# A nanobody against a medaka CARD domain-containing protein

The surface we are looking at is mostly helical, with an oily patch of phenylalanine and methionine bordered by polar and charged side chains. It belongs to a CARD domain-containing protein from Oryzias melastigma, and our binder is a nanobody. All structures and binding outcomes here are predictions from modeled complexes, not measurements.

The target, possibly one domain of the protein: FSAQNLREIRPKFIENVSDPTLKKLLLKLRQCEVITSNEEEKVRAPELKSERARILFDTVKNKGEKASSILMKSLQEEDEFCFDNLMLGIDQ

The starting nanobody, numbered sequentially rather than by an antibody scheme: QVQLVESGGGLVQPGGSLRLSCAASGFTSRRHWMSWVRQAPGEGFEWVSSISSGGFTFDGDSAKGRFTTSRDDAKNTLYLQMSNLQPEDTGVYYCATGRRFGDIDAFRSWGQGTQVTVSS

Here is the predicted structure of the unmutated complex.
């Protein structure tokens, strides 16, 4: 999943992902060793859900296309409705 | 009813290139994925790539760095541009659709397949 594709969906991901889904994504990404325990702590630190979503997304994006594909597959598994809406692209 | 017709297969030498096409019709929802799947002789199915109706692509391990998936919405056609083909890429290439990417068991509609043969 390319960096350009991530840039296109970034605002909608941050705006629409739920807090329970973020927690499930963090668990999956730690289990897959996509993120470190230190990175997980940084994602969990902000009080605002939107900031946690932003940090998670940007952390994974900076790790490259394989990491980004794992995030997107994990989102499909944990919140199919949210994932489907992101993959529709610009309106539609 | 979704209909899929693959084309563009053939015989090519190692290192060569092919472009596969899948003409699609009958979609009733924008919440669909189009996928390439291949089957080598005597083997099971392998997911190659998927693309959403919004144009977002996901590649399987076999496609990375060599294959590019795209779609042309005006023609309702899916493409697979294959480069640096090797004998291991030999097989039947299918176009398929469904609600999920990468999950072959969830694909609901399949084309007839097009044969790709990579041989000296």
């Amino acid at each position: 999943f390319s960096a350009q594709n991530l840039r296109e969906i970034r605002p909608k991901f941050i705006e629409n992902v739920s807090d329970p889904t973020l927690k499930k994504l963090l668990l999956k990404l730690r289990q897959c060793e996509v993120i470190t325990s230190n990175e997980e702590e940084k994602v969990r630190a902000p009080e605002l859900k939107s900031e946690r979503a932003r940090i998670l997304f940007d952390t994974v994006k900076n790790k490259g296309e394989k990491a980004s594909s794992i995030l997107m597959k994990s989102l499909q598994e944990e919140d199919e409705f949210c994932f489907d809406n992101l993959m529709l692209g610009i309106d539609q | 009813q979704v209909q899929l017709v693959e084309s563009g297969g053939g015989l090519v030498q190692p290192g060569g290139s092919l472009r596969l096409s899948c003409a699609a019709s009958g979609f009733t929802s924008r919440r669909h994925w189009m996928s390439w799947v291949r089957q080598a002789p005597g083997e099971g199915f392998e997911w190659v790539s998927s693309i959403s109706s919004g144009g977002f692509t996901f590649d399987g391990d076999s496609a990375k760095g060599r294959f590019t998936t795209s779609r042309d919405d005006a023609k309702n056609t899916l493409y697979l541009q294959m480069s640096n083909l090797q004998p291991e890429d030999t097989g039947v290439y299918y176009c398929a659709t469904g609600r999920r990417f990468g999950d072959i068991d969830a694909f609901r509609s399949w084309g007839q397949g097009t044969q790709v043969t990579v041989s000296s």

At the outset, the binder's W33, F56 and F58 gather around the target's F1, F83 and M87, while its CDR3 loop meets target K73 and Q76. Each variant is built on, and compared with, the best design so far, which we call the parent sequence.

## F58L

F58L, applied to this binder, yields a much looser predicted binder. In CDR2, F58 rests against the target's F1, S69, M72 and F83. The variant cannot be placed with confidence, so we have no new contacts to read. Leucine is still hydrophobic, which suggests that this patch needs the ring's size or flat shape too.

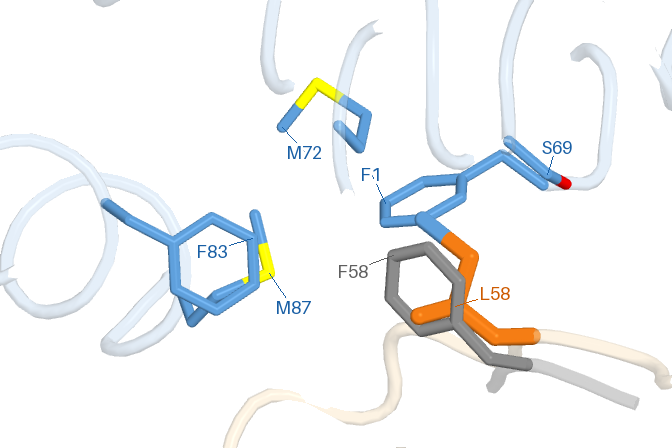
F58L near target F1, M72 and F83, with the old side chain in gray, the new one in orange and the target's residues in blue. Only one of the repeated predictions is pictured each time, with dashes for its possible hydrogen bonds; the text goes by what most predictions agree on, which may be fewer bonds.

## S53V, F58R and F101W

After S53V, F58R and F101W, the predicted affinity is far lower, and no reliable complex emerges. In the parent sequence, S53 grazes target L88, and F101 in CDR3 lies against target K73, Q76 and F83. Arginine at 58 would bring charge into an oily patch, and tryptophan at 101 needs more room, but we cannot separate the effects.

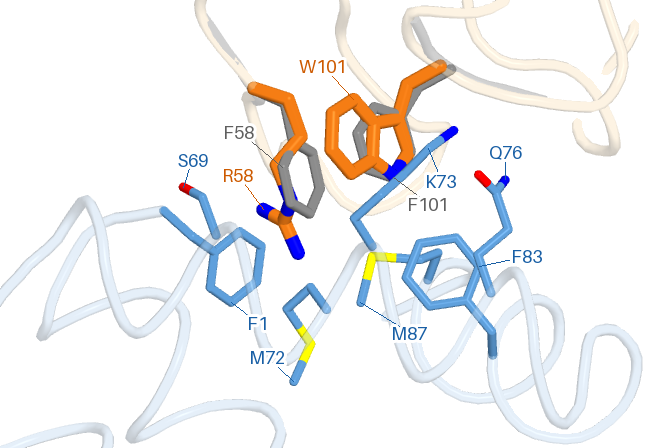
F58R and F101W laid onto the earlier design's pose, near target M72, K73 and F83.

## R100L

For the binder carrying R100L, the modeled association is strongly disfavored relative to the parent sequence. R100 in CDR3 leans on target Q76, and the leucine variant finds no dependable position. That modest contact hardly explains so large a loss, though a shorter, wholly nonpolar side chain may suit these polar surroundings poorly.

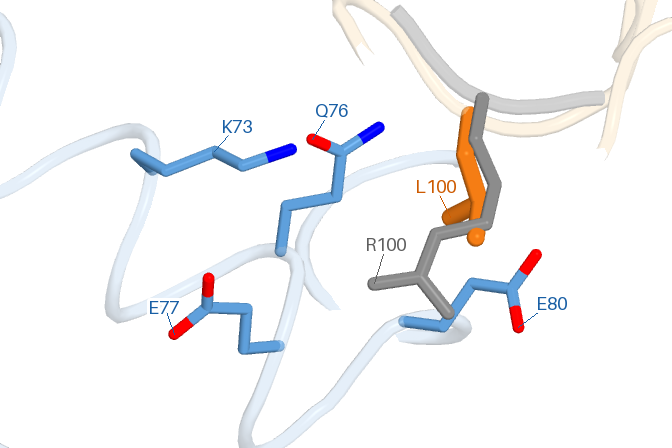
R100L beside target K73, Q76, E77 and E80.

## R31K, F56L and F58Y

Together, R31K, F56L and F58Y yield a far looser predicted binder, whose placement is uncertain. R31 in CDR1 hydrogen-bonds to target N85, and F56 in CDR2 spreads across target F1, N5, E8, I9, M87 and G89. These substitutions look conservative, yet they alter a hydrogen-bond donor, remove a ring and add a hydroxyl in the oily patch. Any of them could be responsible.

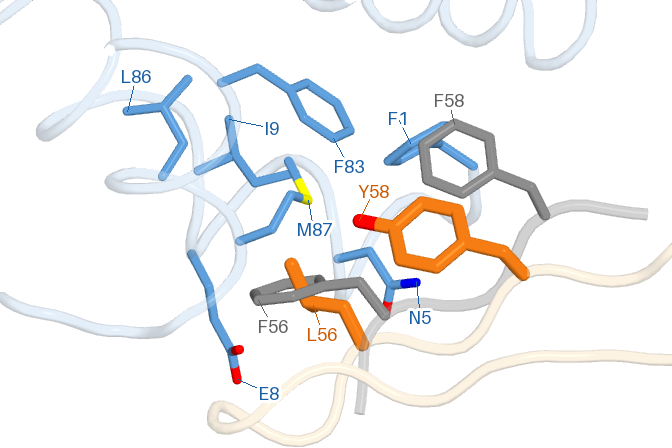
F56L and F58Y near target F1, N5, I9, F83 and M87.

## W33F

After W33F, the predicted affinity is higher. This CDR1 position sits against target F83 and M87 with either ring. Elsewhere, the binder's R99 gains a backbone hydrogen bond to target Q76, while F58 loses touch with target S69. Perhaps the smaller ring keeps the hydrophobic contact while letting neighboring loops settle more comfortably. W33F enters the parent sequence.

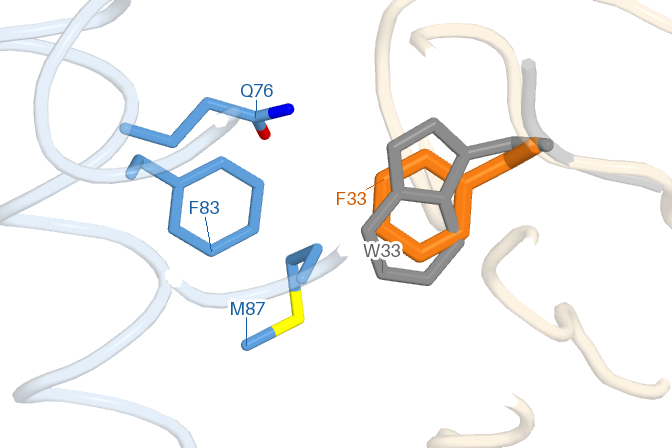
W33F with target Q76, F83 and M87.

## F58N and F101T

With F58N and F101T, the modeled association is heavily disfavored, and the complex is unresolved. Both phenylalanines of the parent sequence now touch target M72 and F83, and F101 also makes a backbone hydrogen bond to target K73. Small polar replacements probably leave that hydrophobic surface poorly covered, although we cannot divide the cost between them.

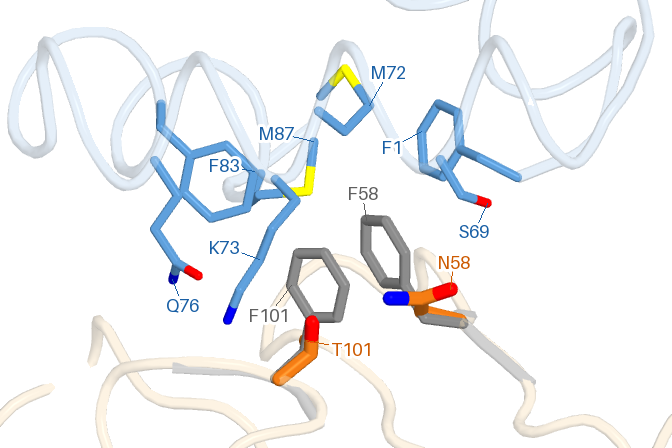
F58N and F101T laid onto the earlier design's pose, near target F1, M72, K73 and F83.

## R31N, G54V and R100L

R31N, G54V and R100L yield a much weaker predicted binder with no trustworthy placement. Asparagine shortens the side chain that reaches target D84 and N85. G54 in CDR2 hydrogen-bonds backbone to backbone with target M87, a close approach that valine could obstruct. But R100L is already costly alone, so we learn little about the other two.

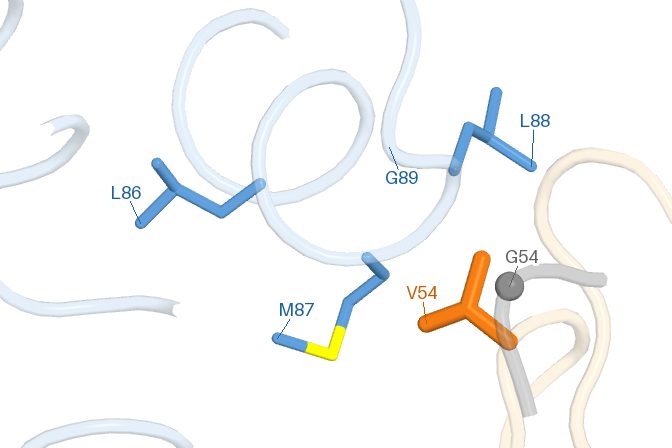
G54V beside target L86, M87, L88 and G89.

## S53V, F56R and F101S

After S53V, F56R and F101S, the computed affinity is far lower, and the binder's position is unclear. S53 only skims target M87 and L88. The more likely trouble is losing the rings that cover target I9 and M87 from position 56, and target M72 and F83 from 101, though no substitution is isolated here.

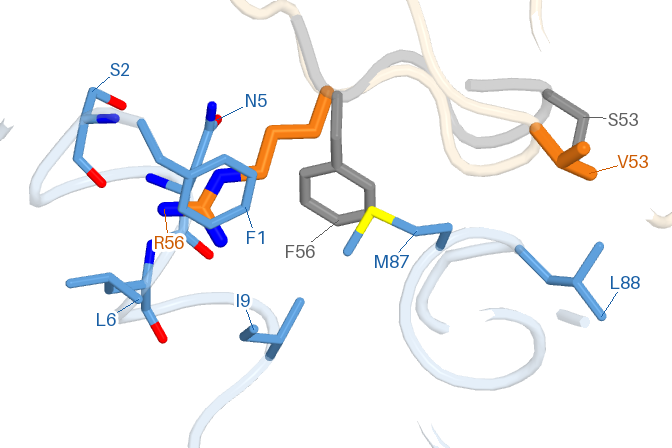
F56R and S53V laid onto the earlier design's pose, near target F1, N5, I9, M87 and L88.

## S53W

For the binder carrying S53W, the predicted association is disfavored relative to the parent sequence. Tryptophan in this CDR2 position brushes target M87 and L88 as lightly as serine does. The added bulk buys no real contact, and the contacts leave the loss itself unexplained.

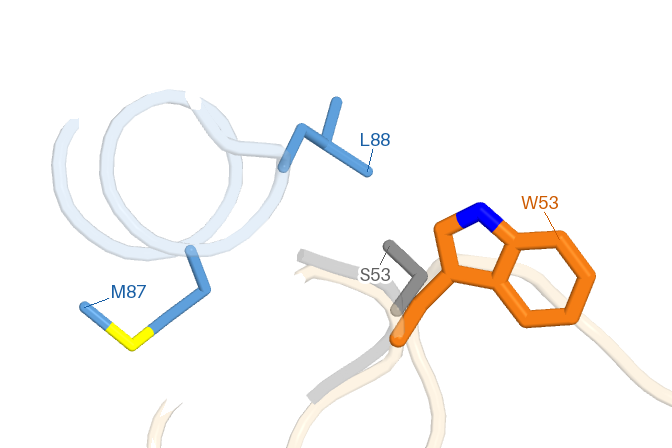
S53W next to target M87 and L88.

## F56H

F56H yields a far looser predicted binder, with no settled complex. Histidine keeps a flat ring, but a smaller and more polar one. Since F56 covers target F1, I9 and M87 among others, we can infer that this position needs a broad hydrophobic face.

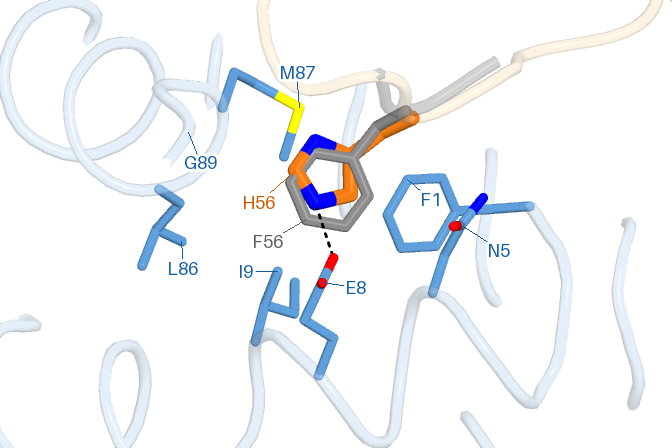
F56H among target F1, N5, E8, I9 and M87.

## R100Y and D103E

After R100Y and D103E, both in CDR3, the predicted affinity is higher. Tyrosine keeps the contact with target Q76. Unlike leucine, it shares arginine's long reach and polar tip, which may be why it is accepted.

Where D103 scarcely reaches target K73, the longer E103 forms a salt bridge with it, despite coming near the like charge of target E77. The binder's R99 also gains contact with target E80. The bridge is a plausible source of the gain, but the substitutions arrive together, and both join the parent sequence.

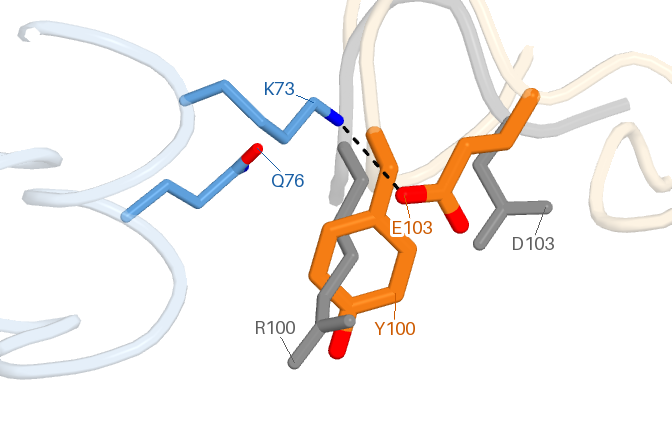
R100Y and D103E with target K73 and Q76.

## R30W and S53T

With R30W and S53T, the modeled association is strongly disfavored, and no convincing arrangement appears. R30 in CDR1 now rests on target L88, which S53 also brushes. A rigid indole and a branched threonine might crowd this edge, but such light contacts do not explain the size of the loss.

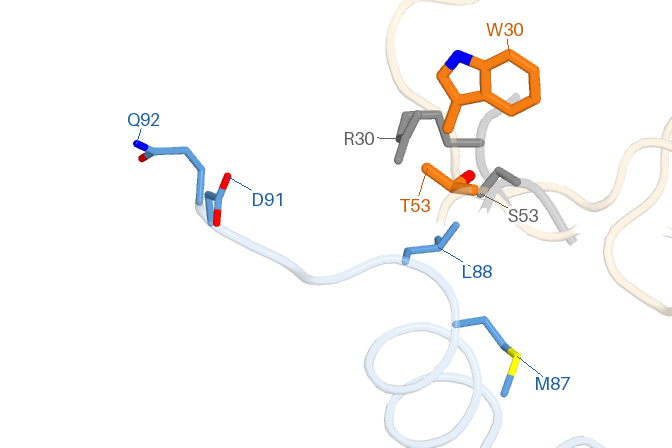
R30W and S53T near target M87, L88, D91 and Q92.

## R30G and R99P

R30G and R99P yield a much looser predicted binder that cannot be reliably positioned. Glycine gives up the side chain touching target L88. R99 in CDR3 forms salt bridges with target E80 and D84, alongside its backbone hydrogen bond to target Q76. Proline removes the charge and constrains the backbone, making it the likelier cause, though it is not tested alone.

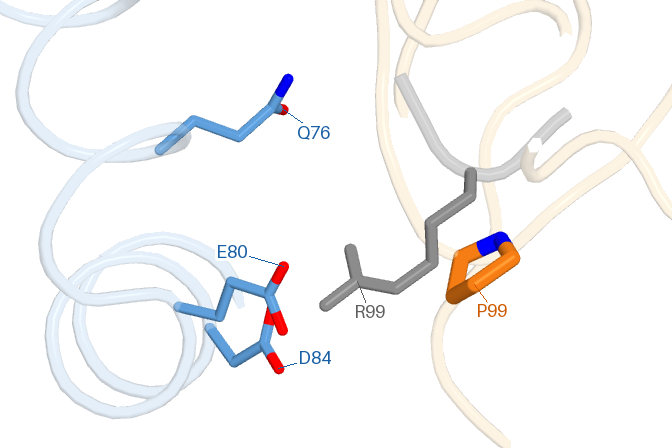
R99P facing target Q76, E80 and D84.

## F33N

After F33N, the predicted affinity is far lower, and the complex is poorly defined. Position 33 accepts either tryptophan or phenylalanine against target F83 and M87. Asparagine's small polar amide presumably cannot replace a ring between such oily partners.

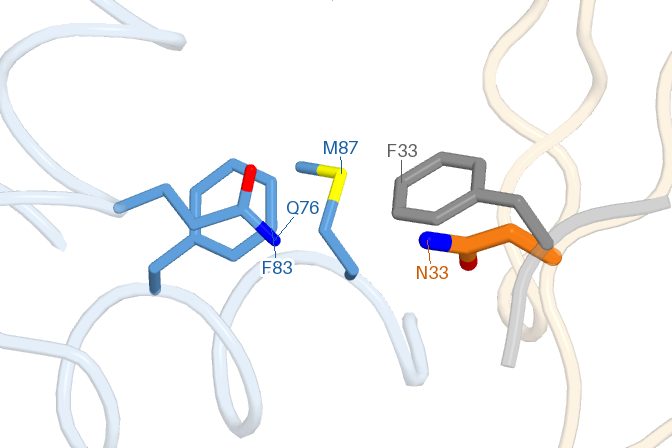
F33N laid onto the earlier design's pose, near target Q76, F83 and M87.

## S52I, G54F and R99T

For the binder carrying S52I, G54F and R99T, the modeled association is greatly disfavored, with no credible placement. S52 and G54 in CDR2 both hydrogen-bond to the backbone of target M87, and bulky replacements could push that backbone away. Threonine at 99 also gives up the salt bridges to target E80 and D84. Either disruption might suffice.

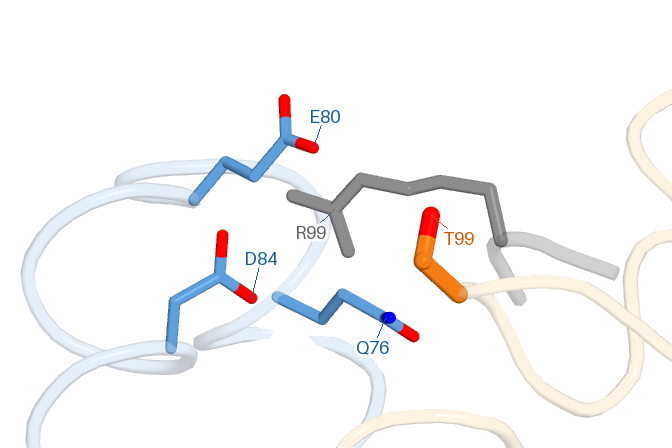
R99T near target Q76, E80 and D84.

## F33L, F56L and F101Y

F33L, F56L and F101Y yield a far weaker predicted binder, whose orientation is in doubt. The leucines remove two rings that touch target M87, while tyrosine adds a hydroxyl to the ring against target K73 and F83. The result fits a need for aromatic shape, without telling us which position matters most.

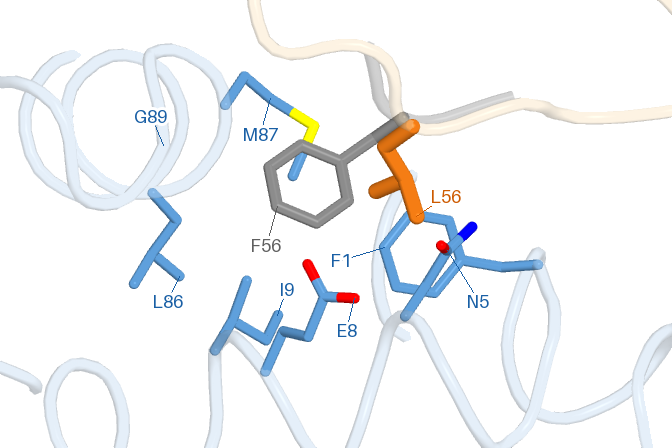
F56L laid onto the earlier design's pose, near target F1, N5, I9 and M87.

## F56Y, T57V and Y100R

After F56Y, T57V and Y100R, the predicted affinity is higher. Y56 keeps the phenylalanine's contacts and adds a hydrogen bond to target E8. Unlike histidine, it offers polarity while preserving the full benzene ring. V57, like the threonine before it, only grazes target F1 and N5.

The restored R100 still meets target Q76, though it sits near the like charge of target K73. Elsewhere, the binder's R31 regains its hydrogen bond to target N85, and R99 loses its close fit against target E80 but keeps the salt bridge. The bond to E8 is an appealing explanation, but we cannot isolate it. All three substitutions enter the parent sequence.

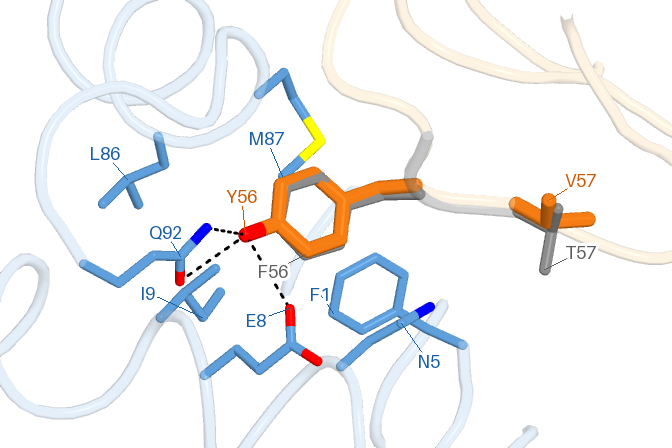
F56Y and T57V near target F1, N5, E8, I9 and M87.

## R31N and R99L

With R31N and R99L, the modeled association is strongly disfavored, and the binder has no assured position. R31 forms a salt bridge with target D84 and a hydrogen bond to target N85, while R99 bridges to target E80 and D84. Neutralizing both probably leaves this acidic stretch without partners, although their separate contributions are unknown.

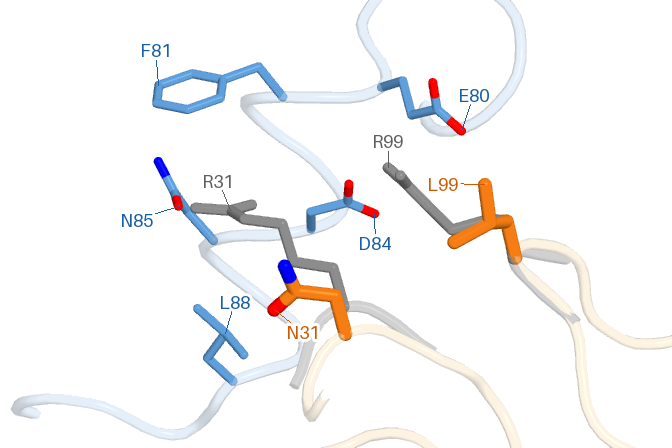
R31N and R99L laid onto the earlier design's pose, near target E80, D84 and N85.

## What this target wants from a binder

The best design carries W33F, F56Y, T57V and D103E, with position 100 back at arginine. It is predicted to bind far better than the start, through a confidently modeled interface.

Its sequence: QVQLVESGGGLVQPGGSLRLSCAASGFTSRRHFMSWVRQAPGEGFEWVSSISSGGYVFDGDSAKGRFTTSRDDAKNTLYLQMSNLQPEDTGVYYCATGRRFGEIDAFRSWGQGTQVTVSS

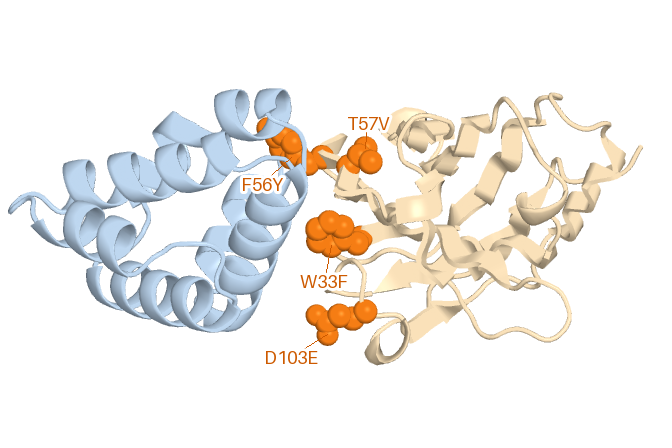
The whole final complex, with the target in pale blue, the binder in pale orange and the side chains that differ from the start as orange spheres.

The predictions favor aromatic rings over the target's F1, I9, M72, F83 and M87. That means phenylalanine at binder positions 33, 58 and 101, and tyrosine at 56, where its hydroxyl reaches target E8. Single substitutions support the need for a large hydrophobic ring at 33, 56 and 58, while the evidence at 101 comes only from combinations.

Around that core, the favored designs keep the binder's S52 and G54 small, next to the backbone of target M87. They also match charges, with binder R31 and R99 facing the target's acidic E80 and D84 region, and binder E103 reaching target K73. These preferences, too, rest on combined substitutions. Position 100 accepts arginine or tyrosine against target Q76.

The predictions argue against leucine at binder positions 58 and 100, histidine at 56, asparagine at 33 and tryptophan at 53. More tentatively, they discourage crowding the CDR2 backbone or removing the arginines that face the target's acidic stretch.